A binder to this site on the HGG motif-containing thioesterase from Halobacteria had to cover a β-sheet face where small hydrophobic side chains lie among polar and charged ones. Burying the former is generally favorable, whereas the latter need new partners for any water they lose. All structures and binding outcomes described here were predicted by computer, and none came from an assay.

Target sequence: MTEFTDDVRDLIQYHIEEEHGYLSWLGVSVEEFTRDTVTMSVPYDEKLTNTTSPPTMHGGIAATLADTAGGVALRPSLSDPVGGGVATINLNVNYLQRASGDLTARAEVVRAGNSVGVSEVYVESETPDGAVEPVAVVTGAYRLFQD

Starting 94-residue minibinder: SKEEKEIGKEVALSLLRMAKAILEVAKKNPDDADTLKTAKAQIVGLWQLVKDIAKEFEKELTDDDKKTFDDYFKQFEDLDKQIDKLLADNAAAN

The binder laid its first helix across the sheet, from Glu3 beside target Ser115 to Val25 beside target Pro134, and its second helix supplied Gln42. Below, mutated positions belong to the binder, and the residues they contact belong to the target.

## Mutant 1: positions 7 and 17

Isoleucine 7 to methionine was combined with arginine 17 to asparagine. In the first helix, Ile7 had rested on Val116, and Arg17 had formed a salt bridge with Glu120. The pair was predicted to be strongly deleterious and was discarded. No reliable binding mode emerged. Losing the charge pair may have contributed, but neither mutation was tested alone.

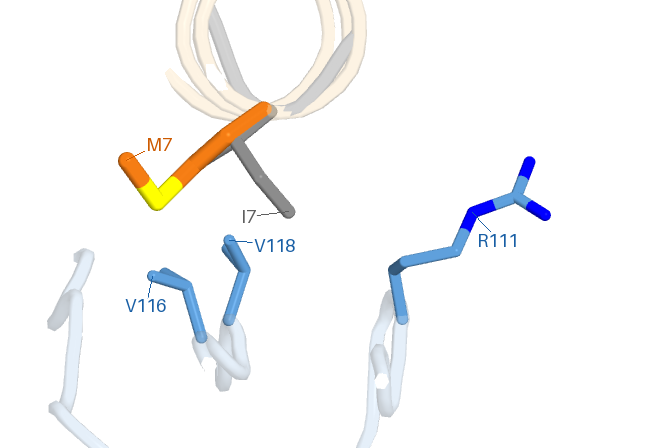
Isoleucine 7 to methionine, overlaid on the earlier pose, with the old side chain gray, the new one orange, and target Arg111, Val116 and Val118 blue. Only one of the repeated predictions is pictured each time, with dashes for its possible hydrogen bonds; the text goes by what most predictions agree on, which may be fewer bonds.

## Mutant 2: position 25

Valine 25 to histidine replaced the residue touching Pro134, late in the first helix. It was expected to reduce affinity sharply, so the starting design stood. The complex could not be modelled with confidence, leaving no contacts to explain the loss.

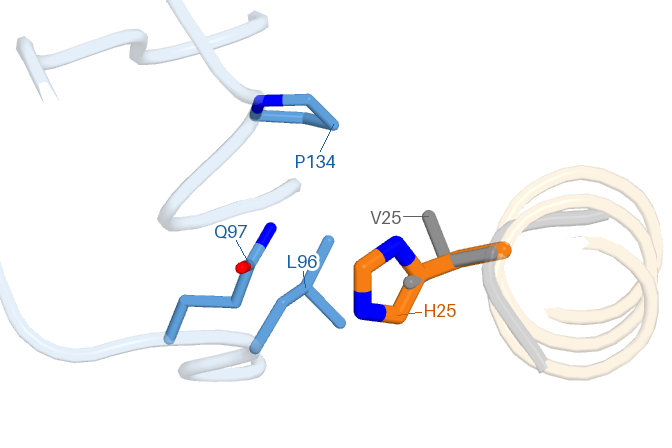
Valine 25 to histidine, overlaid on the earlier pose near target Leu96, Gln97 and Pro134.

## Mutant 3: position 10

Glutamate 10 to alanine removed a first-helix side chain that had lain against Arg111 in a salt bridge. The mutation was computed to be highly favorable and gave the best design so far. Ala10 touched both Arg111 and Val118, and binder Glu6 also came against Arg111. An exposed salt bridge often barely repays its desolvation, and a small, helix-favoring residue probably fitted the sheet better.

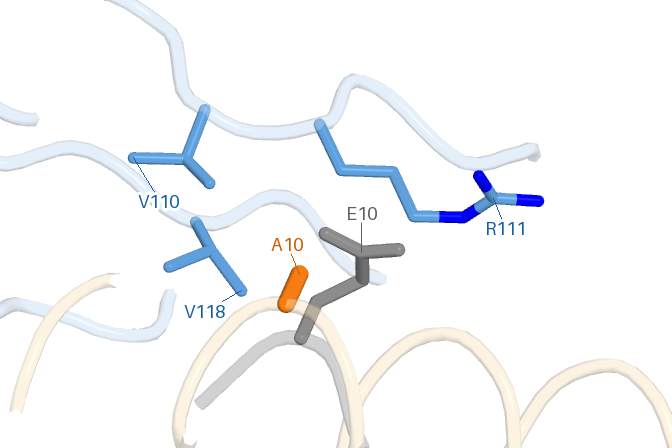
Glutamate 10 to alanine, with target Val110, Arg111 and Val118.

## Mutant 4: positions 14 and 29

Serine 14 to tyrosine accompanied asparagine 29 to tyrosine. Ser14, midway along the first helix, had hydrogen-bonded to Glu120 and Thr139, while Asn29, in a loop, had grazed Gln97. Together they were predicted to be strongly deleterious and were dropped. No dependable pose was found. Crowding by a large ring at position 14 was a plausible cause, although the two effects were not separated.

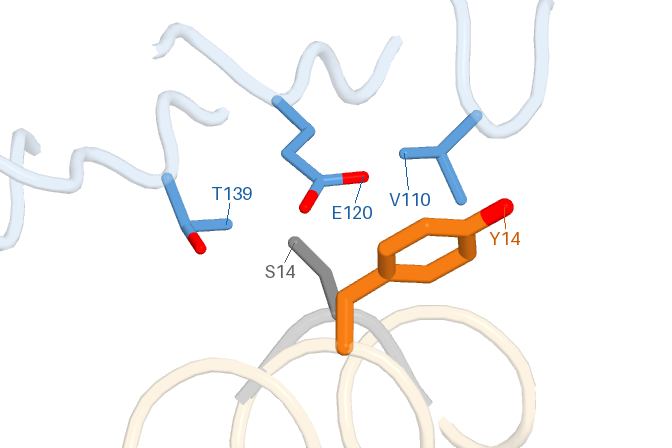
Serine 14 to tyrosine, with target Val110, Glu120 and Thr139.

## Mutant 5: position 46

Leucine 46 to asparagine altered a second-helix residue that had only brushed Asn92 and Asn94. The change was predicted to be neutral, and leucine stayed. Asn46 made equally faint contact, apparently too peripheral to pair with the target's amides.

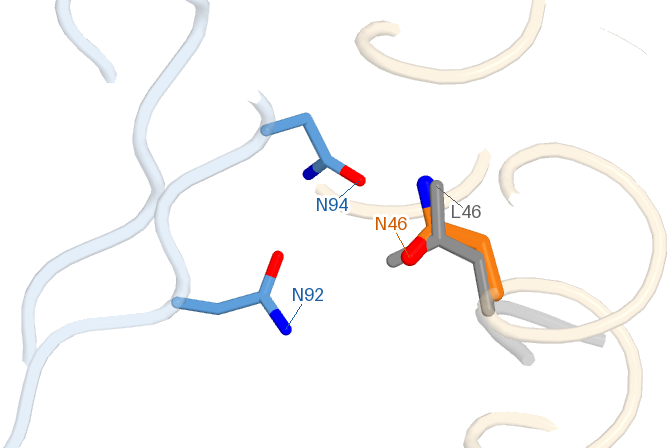
Leucine 46 to asparagine, with target Asn92 and Asn94.

## Mutant 6: position 11

Valine 11 to leucine enlarged a first-helix residue resting on Val118. This mutant was expected to enhance affinity and became the best design so far. Leu11 kept the same partner, so the gain may have reflected a snugger fit or leucine's greater preference for helices.

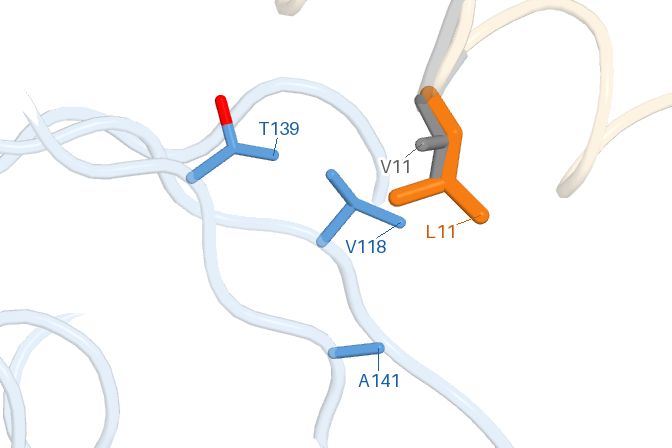
Valine 11 to leucine, with target Val118, Thr139 and Ala141.

## Mutant 7: position 15

Leucine 15 to tyrosine, one helical turn further on, replaced a residue in contact with Asn92. It was predicted to be beneficial and was carried forward. Tyr15 covered both Asn92 and Thr139. Binder Met18 exchanged Tyr122 for Thr139 and binder Gln42 gained contact with Asn94, although binder Glu3 lost its hydrogen bond to the Asn114 backbone. The broad ring probably suited this polar stretch of sheet better than a branched aliphatic chain.

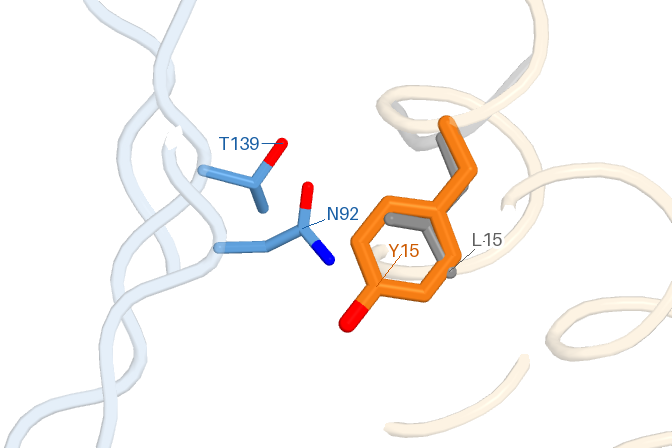
Leucine 15 to tyrosine, with target Asn92 and Thr139.

## Mutant 8: positions 11 and 25

Leucine 11 to methionine was paired with valine 25 to histidine. Leu11 had touched Val118, and Val25 by then lay against Leu96, Gln97 and Pro134. The combination was computed to be favorable, and both mutations were kept.

Met11 reached Ala141 as well as Val118, while His25 retained valine's partners and hydrogen-bonded to the Leu96 backbone. Binder Glu3 regained its bond to Asn114, and binder Lys28 lost a salt bridge to Glu133. Since His25 alone had been predicted to be strongly deleterious in the starting design, its effect apparently depended on the surrounding sequence. Neither mutation could be credited individually.

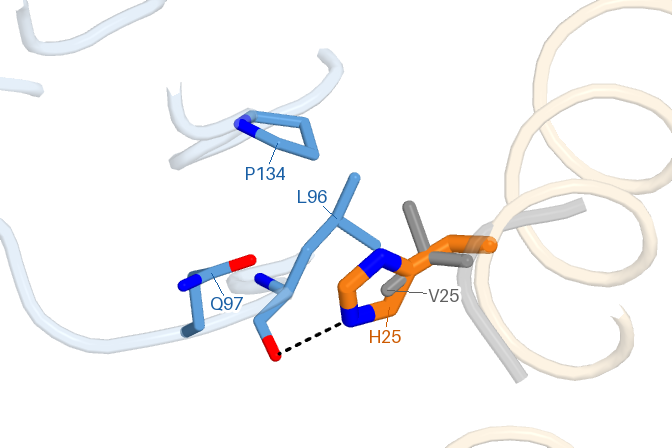
Valine 25 to histidine, with target Leu96, Gln97 and Pro134.

## Mutant 9: position 18

Methionine 18 to glycine deleted a first-helix side chain spanning Asn94, Val137, Val138 and Thr139. The predicted effect was neutral, and methionine was retained. Gly18 scarcely reached Tyr122 and Val137, while binder Ile22 gained contact with Leu96. That adjustment may have compensated, or methionine may have contributed less than its contacts suggested.

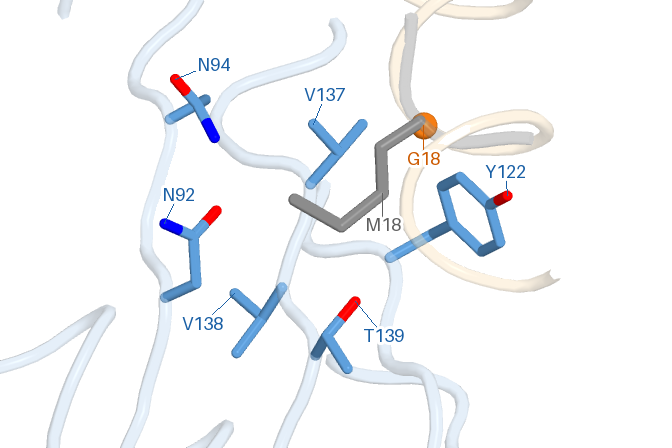
Methionine 18 to glycine, with target residues including Asn94, Tyr122, Val137 and Thr139.

## Mutant 10: position 22

Isoleucine 22 to arginine changed a first-helix residue seated on Asn94 and Val137. Computed to be highly unfavorable, it was not adopted. The binder could not be placed reliably, perhaps because a long, charged side chain was hard to accommodate against Val137.

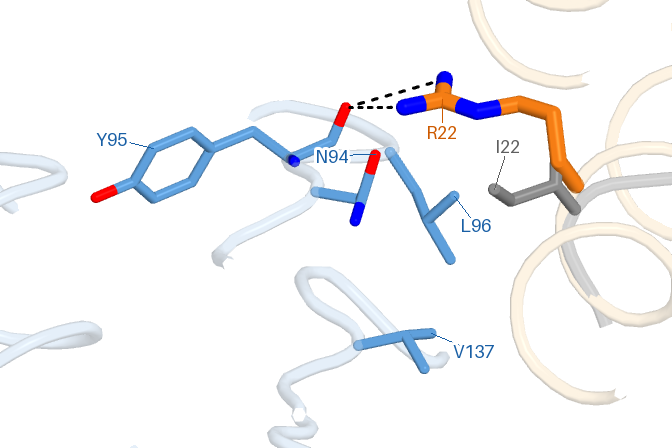
Isoleucine 22 to arginine, with target Asn94, Tyr95, Leu96 and Val137.

## Mutant 11: positions 25 and 80

Histidine 25 to phenylalanine came with aspartate 80 to glutamate. His25 had bonded to the Leu96 backbone and touched Leu96, Gln97 and Pro134, whereas Asp80, in the third helix, had no consistent target contact. The pair was predicted to be neutral and was not kept. Phe25 preserved the packing without the hydrogen bond, suggesting that the bond was dispensable, and Glu80 still had no steady partner.

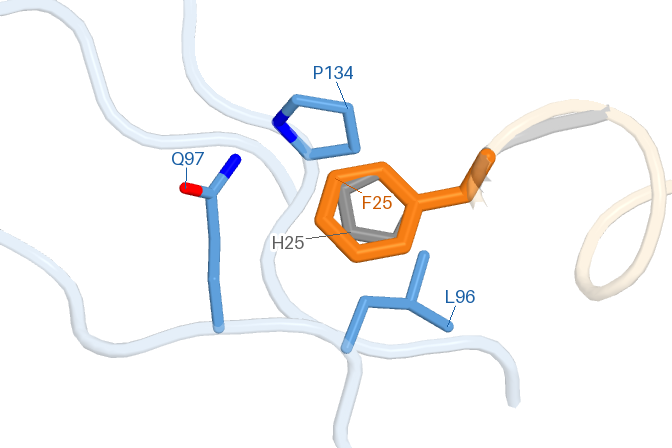
Histidine 25 to phenylalanine, with target Leu96, Gln97 and Pro134.

## Mutant 12: position 6

Glutamate 6 to histidine exchanged a residue lying against Arg111, early in the first helix. Affinity was expected to stay about the same, and glutamate remained. His6 made the same contact, which implied that a negative charge was not required there.

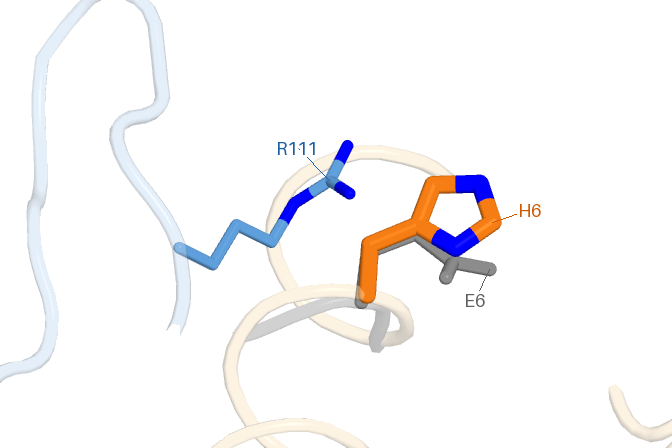
Glutamate 6 to histidine, with target Arg111.

## Mutant 13: position 18

Methionine 18 to arginine put a charge where methionine had covered Asn94 and Val137 through Thr139. It was computed to be neutral, leaving the best design so far unchanged. Arg18 hydrogen-bonded to Asn92, Asn94 and Thr139 and to the backbones of Asn92 and Val137. Binder Arg17 gained packing against Glu120, but binder Glu3 lost its backbone bonds to Asn114 and Ser115, and binder Ile7 left Arg111. These losses and the cost of desolvation may have offset the new bonds.

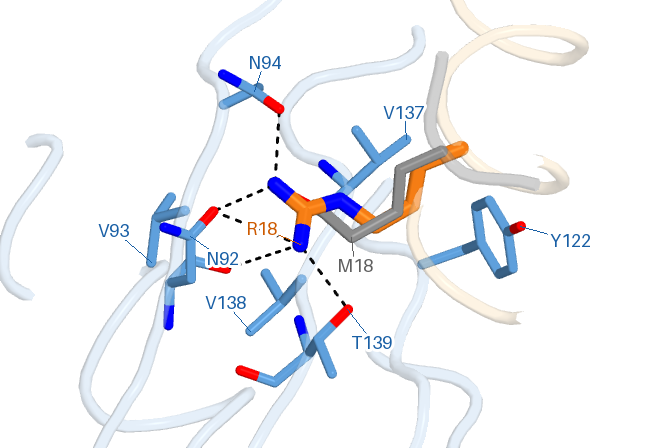
Methionine 18 to arginine, with target residues including Asn92, Asn94, Val137 and Thr139.

## Mutant 14: position 42

Glutamine 42 to isoleucine replaced the second-helix residue that had touched Asn94 and hydrogen-bonded to the Tyr95 backbone. The mutation was expected to reduce affinity greatly and was rejected. Ile42 still met Asn94 but could not form the bond. Binder Ile7 also lost Arg111, and binder Met11 lost Ala141, so the glutamine probably helped hold the whole binder in register.

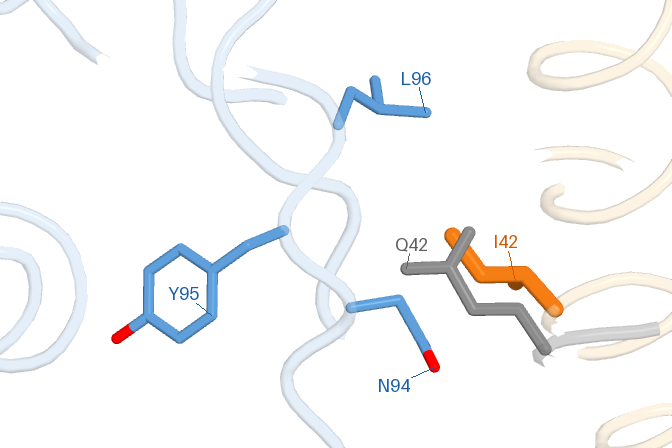
Glutamine 42 to isoleucine, with target Asn94, Tyr95 and Leu96.

## Mutant 15: position 22

Isoleucine 22 to valine shortened the side chain resting on Asn94 and Val137. This was predicted to be neutral, and isoleucine stayed. Val22 only skimmed Leu96 and Val137. Taken with the arginine mutant, this suggested that avoiding length or charge mattered more here than tight packing.

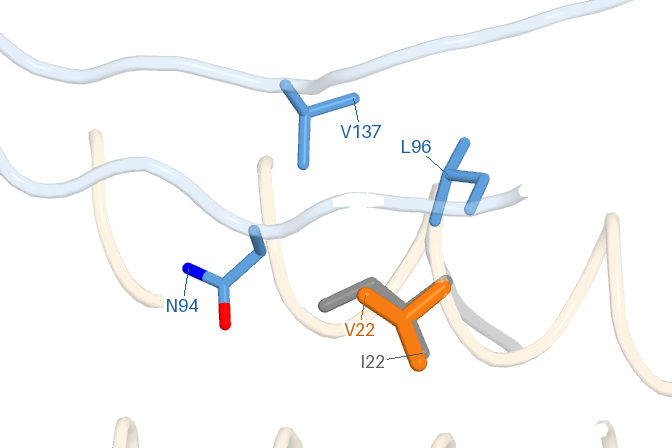
Isoleucine 22 to valine, with target Asn94, Leu96 and Val137.

## Mutant 16: position 14

Serine 14 to proline removed the hydroxyl that had bonded to Glu120 and Thr139. The mutant was computed to be unfavorable and was set aside. Pro14 touched Val110 and Thr139 without either bond. Binder Glu3 lost its bond to Asn114, and binder Ile7 parted from Arg111 and Val118. Proline probably distorted the helix as well as depriving polar target groups of a partner.

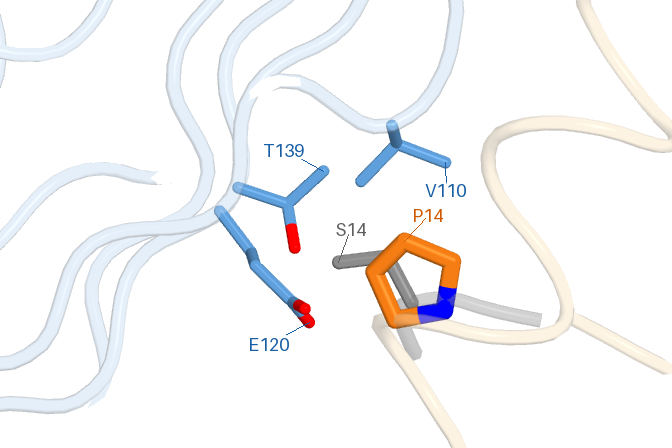
Serine 14 to proline, with target Val110, Glu120 and Thr139.

## Mutant 17: position 18

Methionine 18 to glutamine placed a similarly sized amide where methionine had contacted Asn94 and Val137 through Thr139. It was predicted to be neutral and was not carried forward. Gln18 hydrogen-bonded to Asn92, Asn94 and Thr139 while touching Val137 and Val138. The new bonds probably did little more than replace those to water.

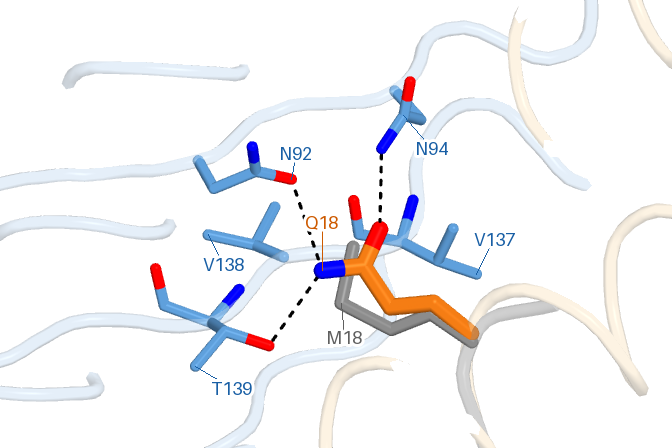
Methionine 18 to glutamine, with target Asn92, Asn94, Val137, Val138 and Thr139.

## Mutant 18: position 25

Histidine 25 to phenylalanine, this time alone, replaced the ring that had bonded to the Leu96 backbone and lain against Leu96, Gln97 and Pro134. Little change in affinity was expected, and histidine was retained. Phe25 covered the same residues, supporting the inference that ring packing sufficed in this background.

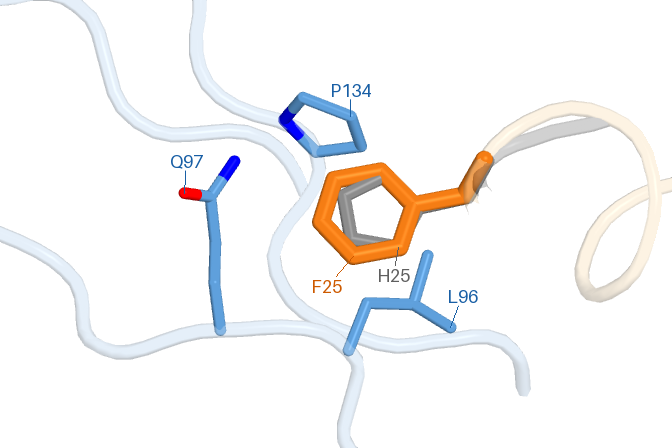
Histidine 25 to phenylalanine, beside target Leu96, Gln97 and Pro134.

## The resulting design and the target's preferences

The best design overall was mutant 8, which differed from the start by glutamate 10 to alanine, valine 11 to methionine, leucine 15 to tyrosine and valine 25 to histidine. Together these were expected to enhance affinity greatly, and the interface was modelled with confidence.

Final sequence: SKEEKEIGKAMALSYLRMAKAILEHAKKNPDDADTLKTAKAQIVGLWQLVKDIAKEFEKELTDDDKKTFDDYFKQFEDLDKQIDKLLADNAAAN

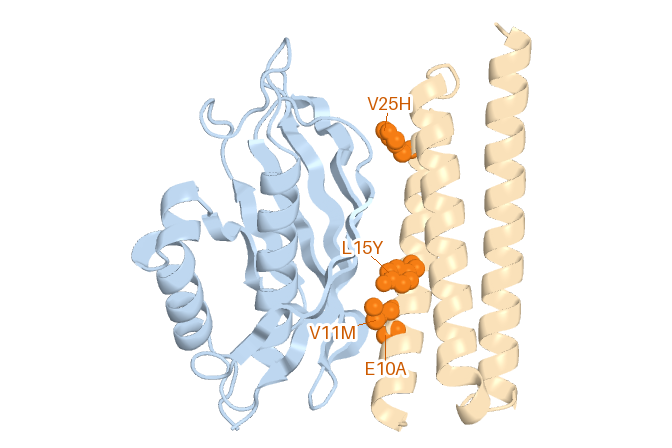
The final complex, with the target pale blue, the binder pale orange and side chains that differ from the start as orange spheres.

The predictions favored a first helix fitted closely to the sheet, with small alanine at position 10 against target Arg111 and Val118, a hydrophobic residue longer than valine at 11, and tyrosine at 15 over target Asn92 and Thr139. They also favored keeping binder Ser14 bonded to Glu120 and Thr139, and binder Gln42 bonded to the Tyr95 backbone. Support for binder Ile7 and Arg17 came only from mutating both together.

Binder positions 6, 18 and 46 tolerated the substitutions tried, and extra hydrogen bonds at 18 brought no predicted gain. Position 25 accepted histidine or phenylalanine in the later background, although histidine had been disfavored at the start. The predictions argued against arginine at 22, isoleucine at 42, and proline or possibly a bulky ring at 14.